Reading a nanobody interface on ferredoxin, edit by edit

The target is ferredoxin, a small iron-sulfur protein that carries electrons; the chain shown may be one domain of it: MEQNFNVTIRLNGKTQTFSCSSDQTIISGAESAGIELPSSCCAGLCTTCAARLSEGKIDQPDAMGIKPELQDEGYVLLCVAYPRSDLSIEAGQEDALYEAQFGQYQK
The binder is a nanobody, a single antibody domain, and the starting design reads: QVQLVETGGGLVQPGGSLRLSCTASGFLSGIAYETWYRQAPGKQRELVAVISVRGGRTNYTDSVRGRFTISRDNTKNMVYLQMNSLKPEDTAVYYCNVYGTDSWGQGTQVTVSS

Predicted complex (target, then binder):
Amino acid sequence: MEQNFNVTIRLNGKTQTFSCSSDQTIISGAESAGIELPSSCCAGLCTTCAARLSEGKIDQPDAMGIKPELQDEGYVLLCVAYPRSDLSIEAGQEDALYEAQFGQYQK
Amino acid sequence: QVQLVETGGGLVQPGGSLRLSCTASGFLSGIAYETWYRQAPGKQRELVAVISVRGGRTNYTDSVRGRFTISRDNTKNMVYLQMNSLKPEDTAVYYCNVYGTDSWGQGTQVTVSS
Repeated sequence: MEQNFNVTIRLNGKTQTFSCSSDQTIISGAESAGIELPSSCCAGLCTTCAARLSEGKIDQPDAMGIKPELQDEGYVLLCVAYPRSDLSIEAGQEDALYEAQFGQYQK
Repeated sequence: QVQLVETGGGLVQPGGSLRLSCTASGFLSGIAYETWYRQAPGKQRELVAVISVRGGRTNYTDSVRGRFTISRDNTKNMVYLQMNSLKPEDTAVYYCNVYGTDSWGQGTQVTVSS
């Protein structure tokens, strides 16, 4: 059953809220509301749209660029993530994701 | 589907050098990371090096620190692994991979032996 959820997003110190359908990706919902978020391929392999979920639930079966353990810690790819509740999200987390996935290896 | 071909392996003496090459083809829009793994006989495949496609950030497993360099040539869709100061414990089949996929090539054998 389709539902609409309120998504609160922080990016570069700015907080915005928009409505997003359970049947659309978070990026698609933001675009419909005139909100620009970091994105590139929208296929689940790139991490440009990486974000951190602080509240709520999502579904992202195509998020191939984030290992499962980090998905459990709240990392999401907004281009392939669907809302399943009202959400609070920190966008612009590509560098944080890289460090979390690969920071254990030397530079 | 991504297709991967590794080349450049061989037999080399300890202290020697090799450069591995990886050609990736197929549909590759928007990939984030390219990686090299290796698998020695009787061991699990282990990550050796990663390079981010955007920004060129690199990371390495501790055992190859300062000896191996991952790089890419965007104009040729090529990824390289320069291996210097090779040791017998570097003996393995080396594989390149697009992080997040389960696509693996045949790999290339590197043997370091006196």

Every structure and every binding outcome described here was computed by a model, and none of it was measured in a laboratory. Residues are numbered sequentially along each chain as shown.

The site has two main parts. One is a helix near the end of the target, with acidic Glu94, Asp95 and Glu99 alongside the aromatic rings of Tyr98 and Phe102, running on into a tail with Tyr105 and Gln106. The other is a stretch around Leu45, Cys46 and Thr47. In the starting design, the binder's second loop (CDR2) lay on the helix and tail, its first loop (CDR1) reached Cys46 and Thr47, and its third loop (CDR3) touched Gln101, Phe102 and Leu45.

Trial 1 made two edits in CDR2: arginine 54 to histidine and asparagine 59 to aspartate. Arg54 had formed a salt bridge with the target's Glu94. Asn59 had hydrogen-bonded to Tyr98 and to the backbone of Phe102 and Tyr105, and had packed against Tyr98, Tyr105 and Gln106. The model suggested that the pair left affinity for the target far lower than before, and it gave no reliable pose. A likely reason is charge: the edits weakened a positive group and added a negative one beside an acidic helix. The starting design remained the running best.

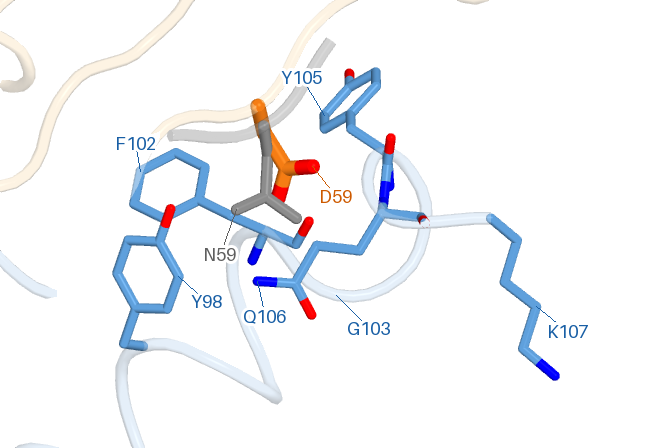
Close-up of asparagine 59 to aspartate, with the old side chain in gray, the new one in orange and the target's Tyr98, Phe102, Tyr105 and Gln106 among the residues in blue. The close-ups each come from a single predicted structure, whose polar contacts are dashed; some don't hold up in repeat predictions, and the text doesn't count them.

Trial 2 changed serine 29 to aspartate in CDR1 and arginine 57 to asparagine in CDR2. Ser29 had only grazed the target's Cys41, while Arg57 had paired with Asp95 and packed on Tyr98. With these edits, the binder appeared to bind the target much less tightly in the model, and its placement could not be trusted. Asparagine has no charge to offer Asp95, which may have contributed. Neither edit was kept.

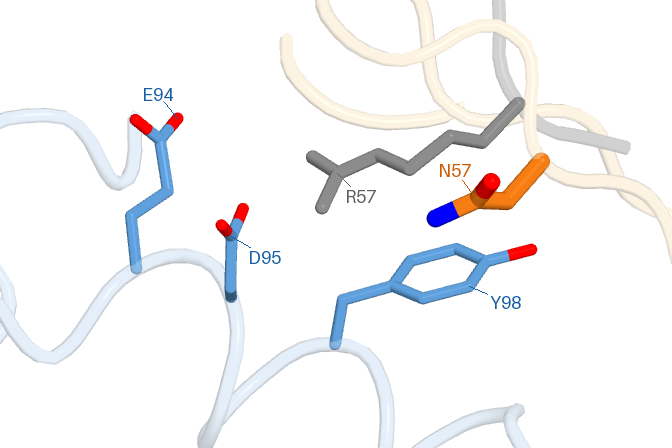
Close-up of arginine 57 to asparagine, with the target's Glu94, Asp95 and Tyr98.

Trial 3 combined leucine 28 to isoleucine and alanine 32 to leucine, both in CDR1, with arginine 54 to histidine in CDR2. Leu28 had no steady contact, Ala32 had packed on the target's Cys46 and Thr47, and Arg54 had held Glu94. Evaluated together, they gave a binder predicted to bind far more weakly than the running best, again without a dependable pose. Histidine is usually a weaker positive partner than arginine, but the three edits cannot be separated. The starting design stood.

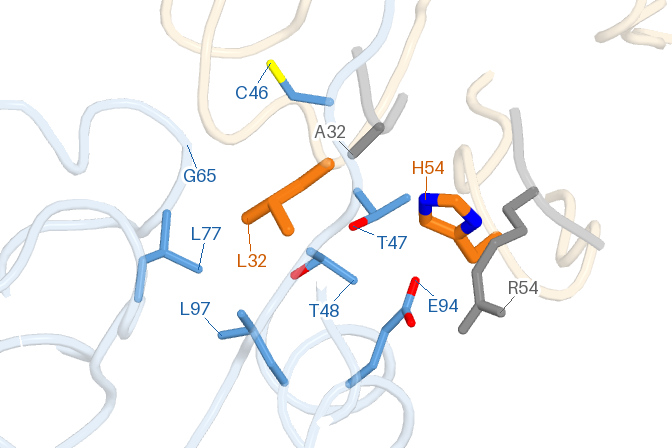
Close-up of alanine 32 to leucine and arginine 54 to histidine, with the target's Cys46, Thr47, Leu77 and Glu94 among the residues drawn.

Trial 4 made four edits around CDR2: valine 50 to isoleucine, arginine 54 to lysine, arginine 57 to lysine and threonine 58 to proline. Val50 had packed on the target's Phe102, the two arginines had paired with Glu94 and Asp95, and Thr58 had made only light contact with Tyr98, Gln106 and Lys107. The model suggested that this set left affinity much lower than before, with no clear arrangement at the interface. Both lysines keep the positive charge, so its loss cannot be the explanation; proline's rigidity is one suspect. None of the four was carried forward.

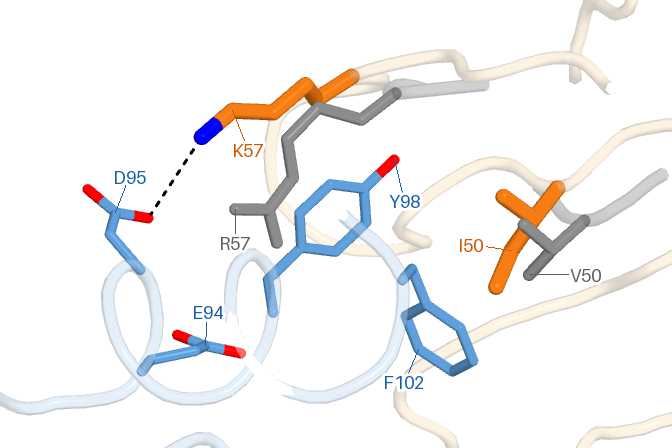
Close-up of arginine 57 to lysine and valine 50 to isoleucine, with the target's Glu94, Asp95, Tyr98 and Phe102.

Trial 5 moved to CDR3, with tyrosine 99 to phenylalanine and glycine 100 to leucine. Tyr99 had hydrogen-bonded to the target's Gln101 and packed on Phe102; Gly100 had lightly touched Leu45 and Met64. With these edits, the binder appeared to bind the target far less tightly by prediction, and no firm pose emerged. Phenylalanine lacks the hydroxyl group of tyrosine, so the lost polar contact may have mattered, though the added bulk at 100 could have too. The running best did not change.

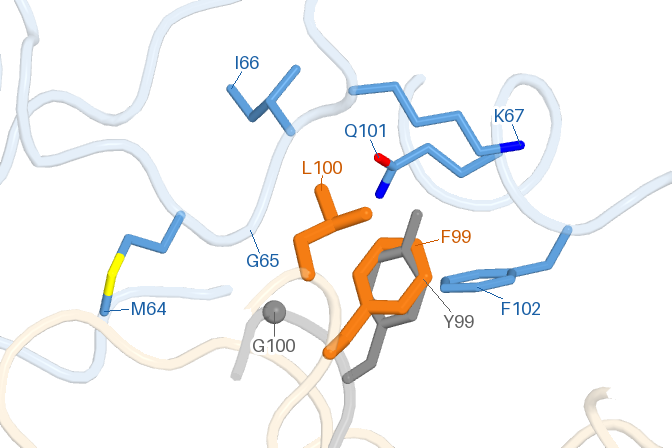
Close-up of tyrosine 99 to phenylalanine and glycine 100 to leucine, with the target's Met64, Gly65, Gln101 and Phe102 among the residues drawn.

Trial 6 replaced two glycines: glycine 30 to leucine in CDR1 and glycine 100 to glutamate in CDR3. Gly30 had shared a backbone-to-backbone hydrogen bond with the target's Cys46, and Gly100 had sat lightly near Leu45 and Met64. This binder was predicted to bind far more weakly than the running best, and the model could not place it with confidence. Both edits put a sizeable side chain where there had been none, which may have disturbed a close fit. Both were dropped.

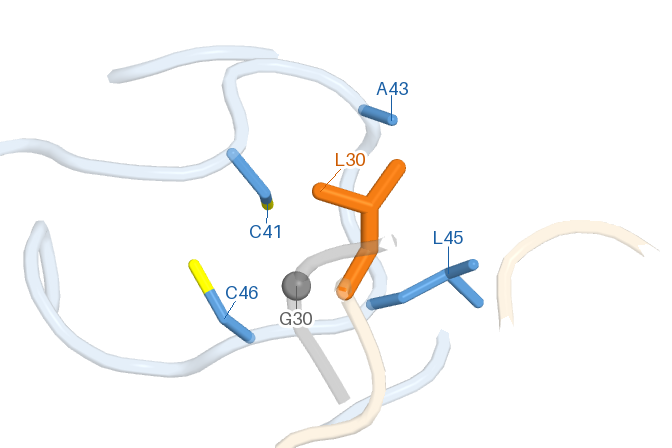
Close-up of glycine 30 to leucine, with the target's Cys41, Ala43, Leu45 and Cys46.

Trial 7 made four edits: serine 52 to threonine, threonine 58 to alanine and asparagine 59 to lysine in CDR2, and tyrosine 99 to tryptophan in CDR3. Ser52 and Thr58 had been light contacts, both touching the target's Tyr98. Asn59 had its hydrogen bonds to Tyr98 and to the backbone of Phe102 and Tyr105, and Tyr99 had met Gln101 and Phe102. The model suggested that the set left affinity for the target higher than before. Lys59 now formed a salt bridge with Glu99 and packed along Tyr98, Phe102, Tyr105 and Gln106. Trp99 spread over Gly65, Lys67, Gln101 and Phe102, and Thr52 packed on Tyr98. Some contacts went, including Tyr33's hydrogen bond to Thr47. The new charge pair and the larger aromatic surface probably helped, but the four shares are unknown. All four edits were carried forward.

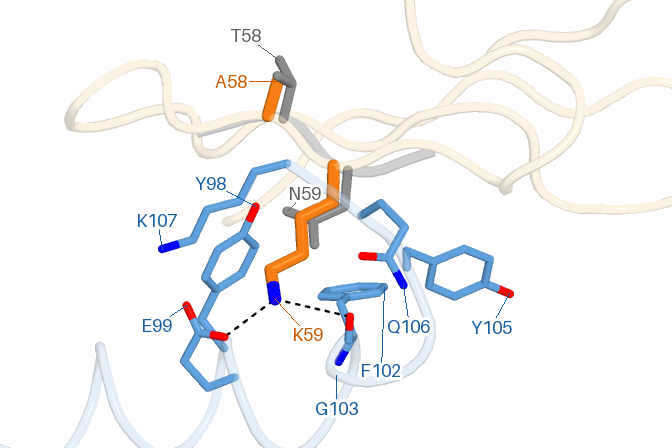
Close-up of asparagine 59 to lysine and threonine 58 to alanine, with the target's Tyr98, Glu99, Phe102, Tyr105 and Gln106 among the residues drawn.

Trial 8 built on that design with leucine 28 to phenylalanine and alanine 32 to leucine in CDR1, and valine 50 to isoleucine in CDR2. Leu28 had no steady contact, Ala32 packed on the target's Thr47, and Val50 packed on Phe102. With these edits, the binder appeared to bind the target more tightly in the model. The pose shifted: Phe28 packed on Met64 and its backbone bonded to that of Gly44 and Cys46, Leu32 reached Gly65 and Leu77, and Ile50 covered Tyr98, Phe102 and Tyr105. Thr101 lost its packing on Leu45. Larger hydrophobic side chains probably covered more of the target's nonpolar surface. All three joined the running best.

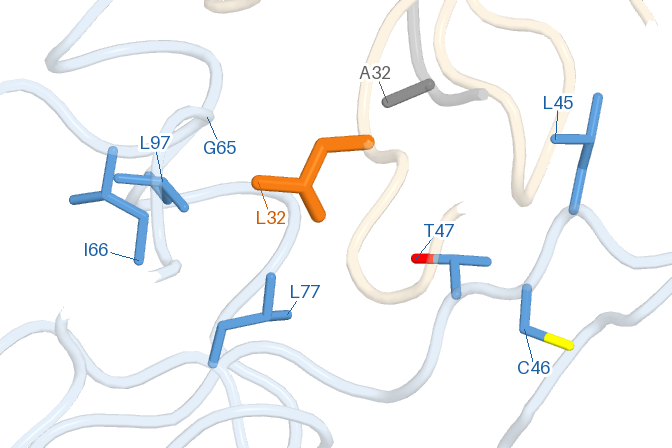
Close-up of alanine 32 to leucine, with the target's Cys46, Thr47, Gly65 and Leu77 among the residues drawn.

Trial 9 introduced three aromatic residues: phenylalanine 27 to tyrosine and leucine 32 to tyrosine in CDR1, and lysine 59 to tryptophan in CDR2. Phe27 had packed on the target's Gly44, Leu32 on Gly65 and Leu77, and Lys59 had paired with Glu99 while lying across Tyr98, Phe102 and Tyr105. Evaluated together, they gave a binder predicted to bind much more weakly than the running best, with its position left unresolved. Tryptophan is large enough to pack but has no charge for Glu99, a plausible part of the loss. The edits were not kept.

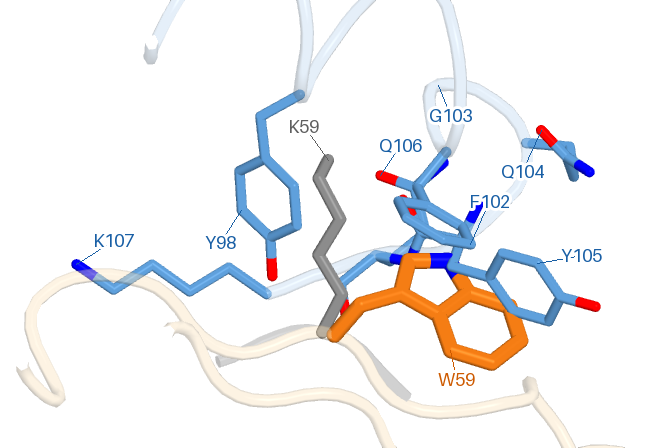
Close-up of lysine 59 to tryptophan, the variant laid onto the earlier design's pose, with the target's Tyr98, Phe102, Tyr105 and Gln106 among the residues drawn.

Trial 10 made four edits: serine 29 to alanine and leucine 32 to threonine in CDR1, arginine 57 to serine in CDR2, and glycine 100 to phenylalanine in CDR3. Ser29 and Gly100 were light contacts, Leu32 packed on the target's Gly65 and Leu77, and Arg57 paired with Asp95 while its backbone hydrogen-bonded to Tyr98. The model suggested that this combination left affinity far lower than before and offered no believable pose. Serine cannot replace arginine's charge opposite Asp95, which may explain part of it. The running best stayed as it was.

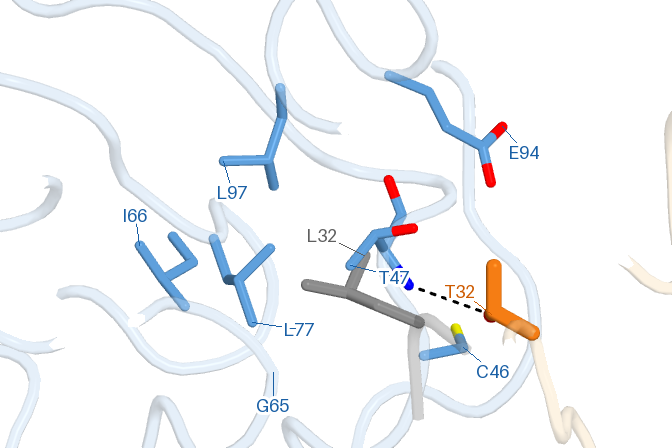
Close-up of leucine 32 to threonine, with the target's Cys46, Thr47, Gly65 and Leu77 among the residues drawn.

Trial 11 changed phenylalanine 27 to threonine in CDR1, lysine 59 to valine in CDR2 and glycine 100 to glutamate in CDR3. Phe27 packed on the target's Gly44, Lys59 held Glu99 and the surrounding rings, and Gly100 brushed Met64. With these edits, the binder appeared to bind the target far less tightly, according to the model, and no contacts could be read with confidence. Valine is short and uncharged, so it could neither pair with Glu99 nor reach as far as lysine. All three were set aside.

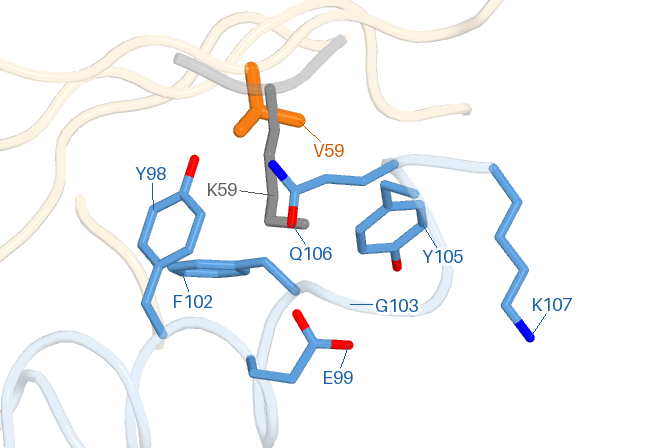
Close-up of lysine 59 to valine, with the target's Tyr98, Glu99, Phe102 and Tyr105 among the residues drawn.

Trial 12 paired glutamate 34 to methionine in CDR1 with glycine 55 to lysine in CDR2. Neither old residue had a steady contact with the target. This binder was predicted to bind more strongly than the running best. Lys55 formed a salt bridge with the target's Asp95, while Met34 still touched nothing steadily. Another positive charge facing the acidic helix is a reasonable explanation, although the contacts cannot show what Met34 contributed. Both edits were carried forward.

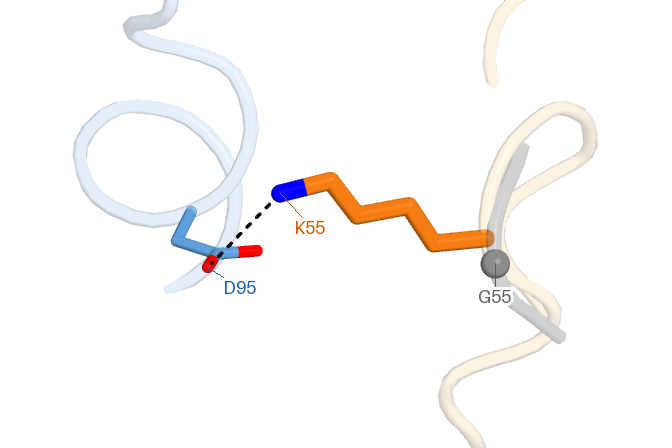
Close-up of glycine 55 to lysine, with the target's Asp95.

Trial 13 changed three CDR1 residues: glycine 30 to leucine, isoleucine 31 to tyrosine and tyrosine 33 to arginine. Gly30 and Ile31 both made backbone hydrogen bonds to the target's Cys46, and Ile31 also packed on Leu45 and Cys46. Tyr33 packed on Tyr98 and Phe102 and hydrogen-bonded to Gln101. The model suggested that the trio left affinity much lower than before, without a settled pose. Extra bulk in a closely held loop may be to blame, but the edits were not separated. The running best was unchanged.

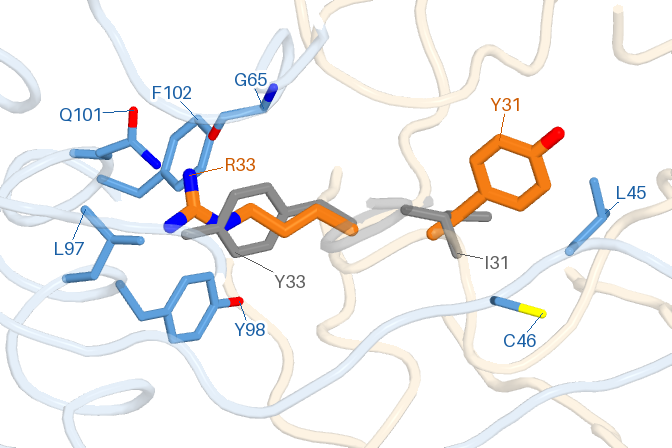
Close-up of tyrosine 33 to arginine and isoleucine 31 to tyrosine, the variant laid onto the earlier design's pose, with the target's Leu45, Cys46, Tyr98, Gln101 and Phe102 among the residues drawn.

Trial 14 returned two positions to their starting residues: leucine 32 to alanine in CDR1 and lysine 59 to asparagine in CDR2. Leu32 packed on the target's Gly65 and Leu77, and Lys59 paired with Glu99 and packed on Tyr98, Phe102, Tyr105 and Gln106. With these edits, the binder appeared to bind the target far less tightly in the prediction. This time the contacts could be read. Asn59 regained its hydrogen bonds and Arg57 paired with Glu99, but the pose shifted, and Phe27 and Phe28 lost their hold on Gly44. The smaller alanine and uncharged asparagine probably gave less to the interface. Neither was kept.

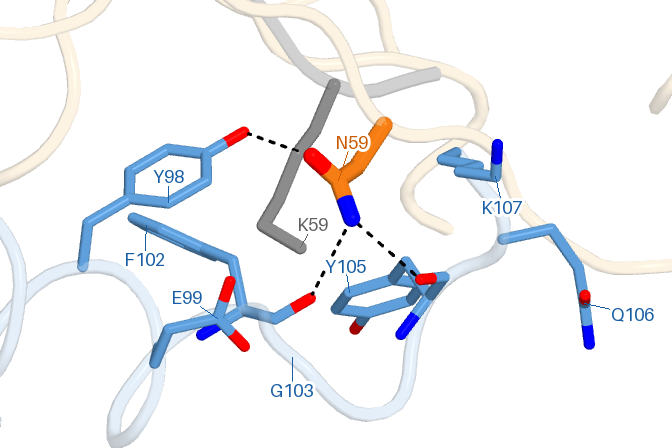
Close-up of lysine 59 to asparagine, with the target's Tyr98, Glu99, Phe102, Tyr105 and Gln106 among the residues drawn.

Trial 15 made the same two edits, leucine 32 to alanine and lysine 59 to asparagine, and added isoleucine 50 to valine and alanine 58 to threonine, both in CDR2. Ile50 packed on the target's Tyr98, Phe102 and Tyr105, and Ala58 lightly touched Tyr98 and Lys107. Evaluated as a set, they gave a binder predicted to bind far more weakly than the running best, and the pose was no longer reliable. Less hydrophobic bulk and one fewer positive charge fit that result. The running best held.

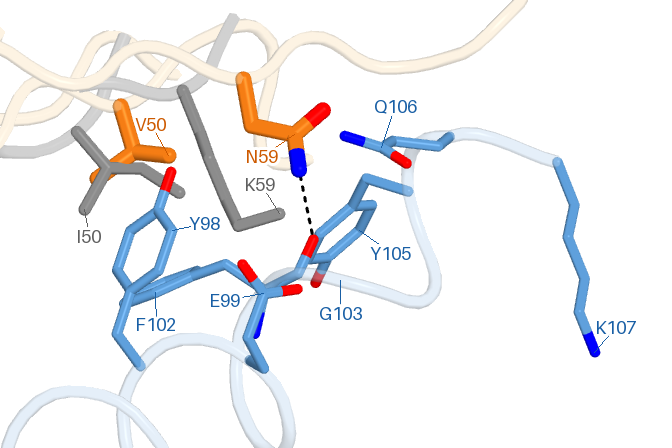
Close-up of lysine 59 to asparagine and isoleucine 50 to valine, with the target's Tyr98, Glu99, Phe102 and Tyr105 among the residues drawn.

Trial 16 combined phenylalanine 27 to tyrosine in CDR1 with threonine 52 to valine and lysine 55 to arginine in CDR2. Phe27 packed on the target's Gly44, Thr52 on Tyr98, and Lys55 paired with Asp95. The model suggested that these edits left affinity much lower than before. Arg55 actually paired with both Glu94 and Asp95, and Val52 still packed on Tyr98. But the pose shifted, Tyr27 had no steady contact, and Phe28 lost Met64 and its backbone bonds to Gly44 and Cys46. Those CDR1 losses may have outweighed the extra charge pair. The edits were dropped.

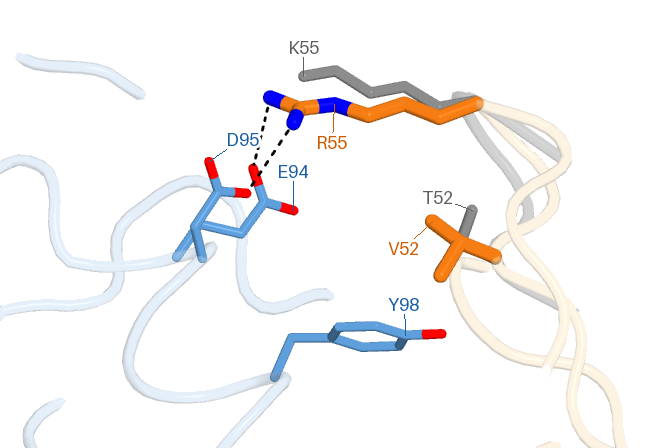
Close-up of lysine 55 to arginine and threonine 52 to valine, the old binder laid onto the new pose, with the target's Glu94, Asp95 and Tyr98.

Trial 17 changed lysine 59 to leucine in CDR2 and glycine 100 to methionine in CDR3. Lys59 held the target's Glu99 and lay against the neighboring rings, and Gly100 lightly touched Met64. With these edits, the binder appeared to bind the target far less tightly, as modelled. Leu59 still packed on Phe102, Tyr105 and Gln106, and Met100 gained packing on Met64, Gly65 and Lys67. Even so, Lys59's salt bridge was gone, and Phe28, Ile31 and Tyr33 each lost a packing contact. New hydrophobic contact apparently did not make up for these losses. Neither edit was kept.

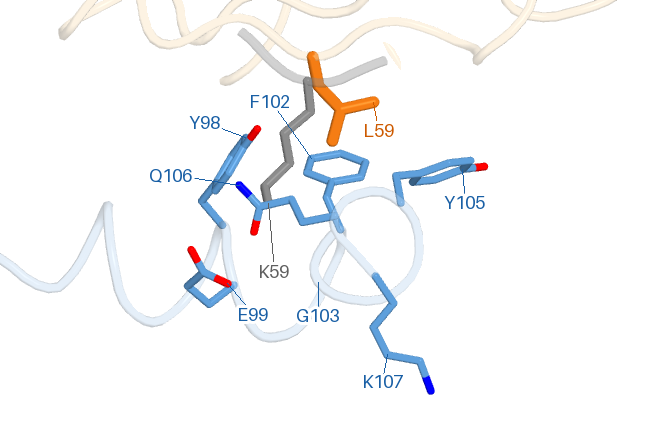
Close-up of lysine 59 to leucine, with the target's Tyr98, Glu99, Phe102, Tyr105 and Gln106 among the residues drawn.

Trial 18 made three edits: leucine 32 to isoleucine in CDR1, and lysine 55 to leucine and alanine 58 to proline in CDR2. Leu32 packed on the target's Gly65 and Leu77, Lys55 paired with Asp95, and Ala58 was a light contact. This binder was predicted to bind far more weakly than the running best. Ile32 packed on Thr47 instead, Leu55 only skimmed Glu94 and Asp95, and Pro58 touched the same residues as before. Losing the charge opposite Asp95 is a likely factor, though not an isolated one. The running best stood.

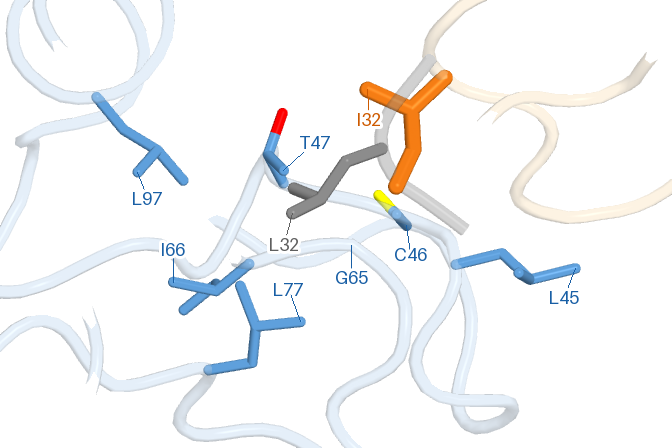
Close-up of leucine 32 to isoleucine, with the target's Thr47, Gly65 and Leu77 among the residues drawn.

Trial 19 made four edits: serine 29 to asparagine and isoleucine 31 to arginine in CDR1, and glycine 100 to phenylalanine and threonine 101 to isoleucine in CDR3. Ile31 packed on the target's Leu45 and Cys46 and made backbone hydrogen bonds to Cys46 and Thr47; the other three were light contacts. The model suggested that the set left affinity for the target far lower than before, with no convincing pose. A charged arginine is a poor match for isoleucine's nonpolar contacts, which may have counted. None was carried forward.

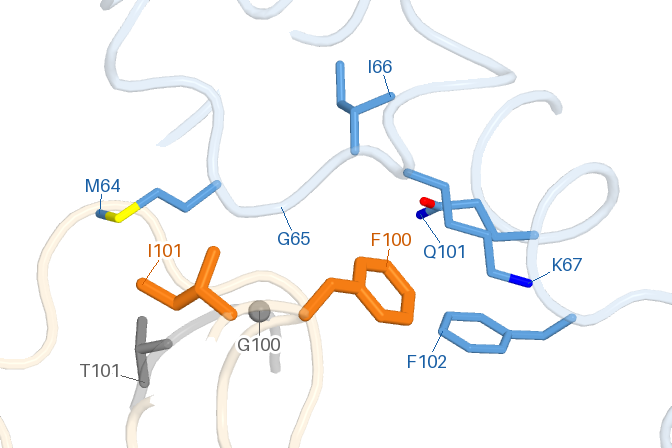
Close-up of glycine 100 to phenylalanine and threonine 101 to isoleucine, with the target's Met64, Gly65, Gln101 and Phe102 among the residues drawn.

The overall best was therefore the design from trial 12, carrying the edits of trials 7, 8 and 12, and it was predicted to bind far better than the start: QVQLVETGGGLVQPGGSLRLSCTASGFFSGILYMTWYRQAPGKQRELVAIITVRKGRAKYTDSVRGRFTISRDNTKNMVYLQMNSLKPEDTAVYYCNVWGTDSWGQGTQVTVSS

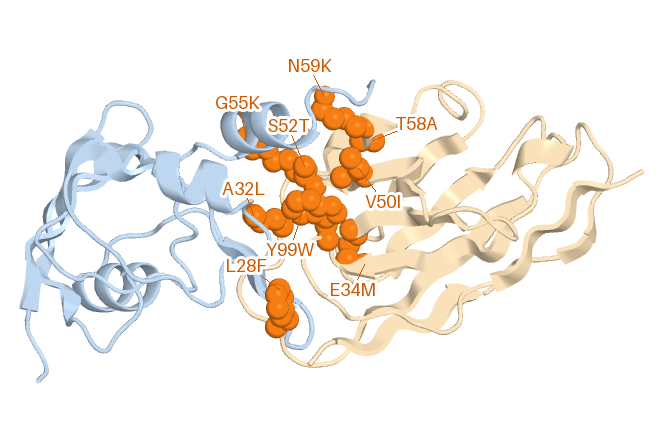
The whole final complex, with the target in pale blue, the binder in pale orange and the side chains that differ from the start as orange spheres.

What does this target want from a binder? The predictions favor positive charge facing the acidic helix: arginine at 54 and 57, and lysine at 55 and 59. Position 59 gives the most consistent hint, since aspartate, asparagine, tryptophan, valine and leucine all appeared in sets that fell far behind. Charge was not enough by itself, because sets with lysine at 54 and 57, or arginine at 55, also fell.

They also favor hydrophobic side chains in CDR1: phenylalanine at 27 and 28, isoleucine at 31 and leucine at 32, against the surface from Gly44 to Thr47 and around Met64, Gly65 and Leu77. Tyrosine at 33, isoleucine at 50 and tryptophan at 99 suit the ground around Phe102. Leucine at 32 and isoleucine at 50 each also appeared in an early set that did poorly, so their value may depend on their neighbors.

The things to avoid, as far as the predictions go, are negative charge near the acidic helix, side chains in place of the glycines at 30 and 100, and proline at 58. Every trial changed at least two residues, so these are patterns across combinations, not proven effects of single edits.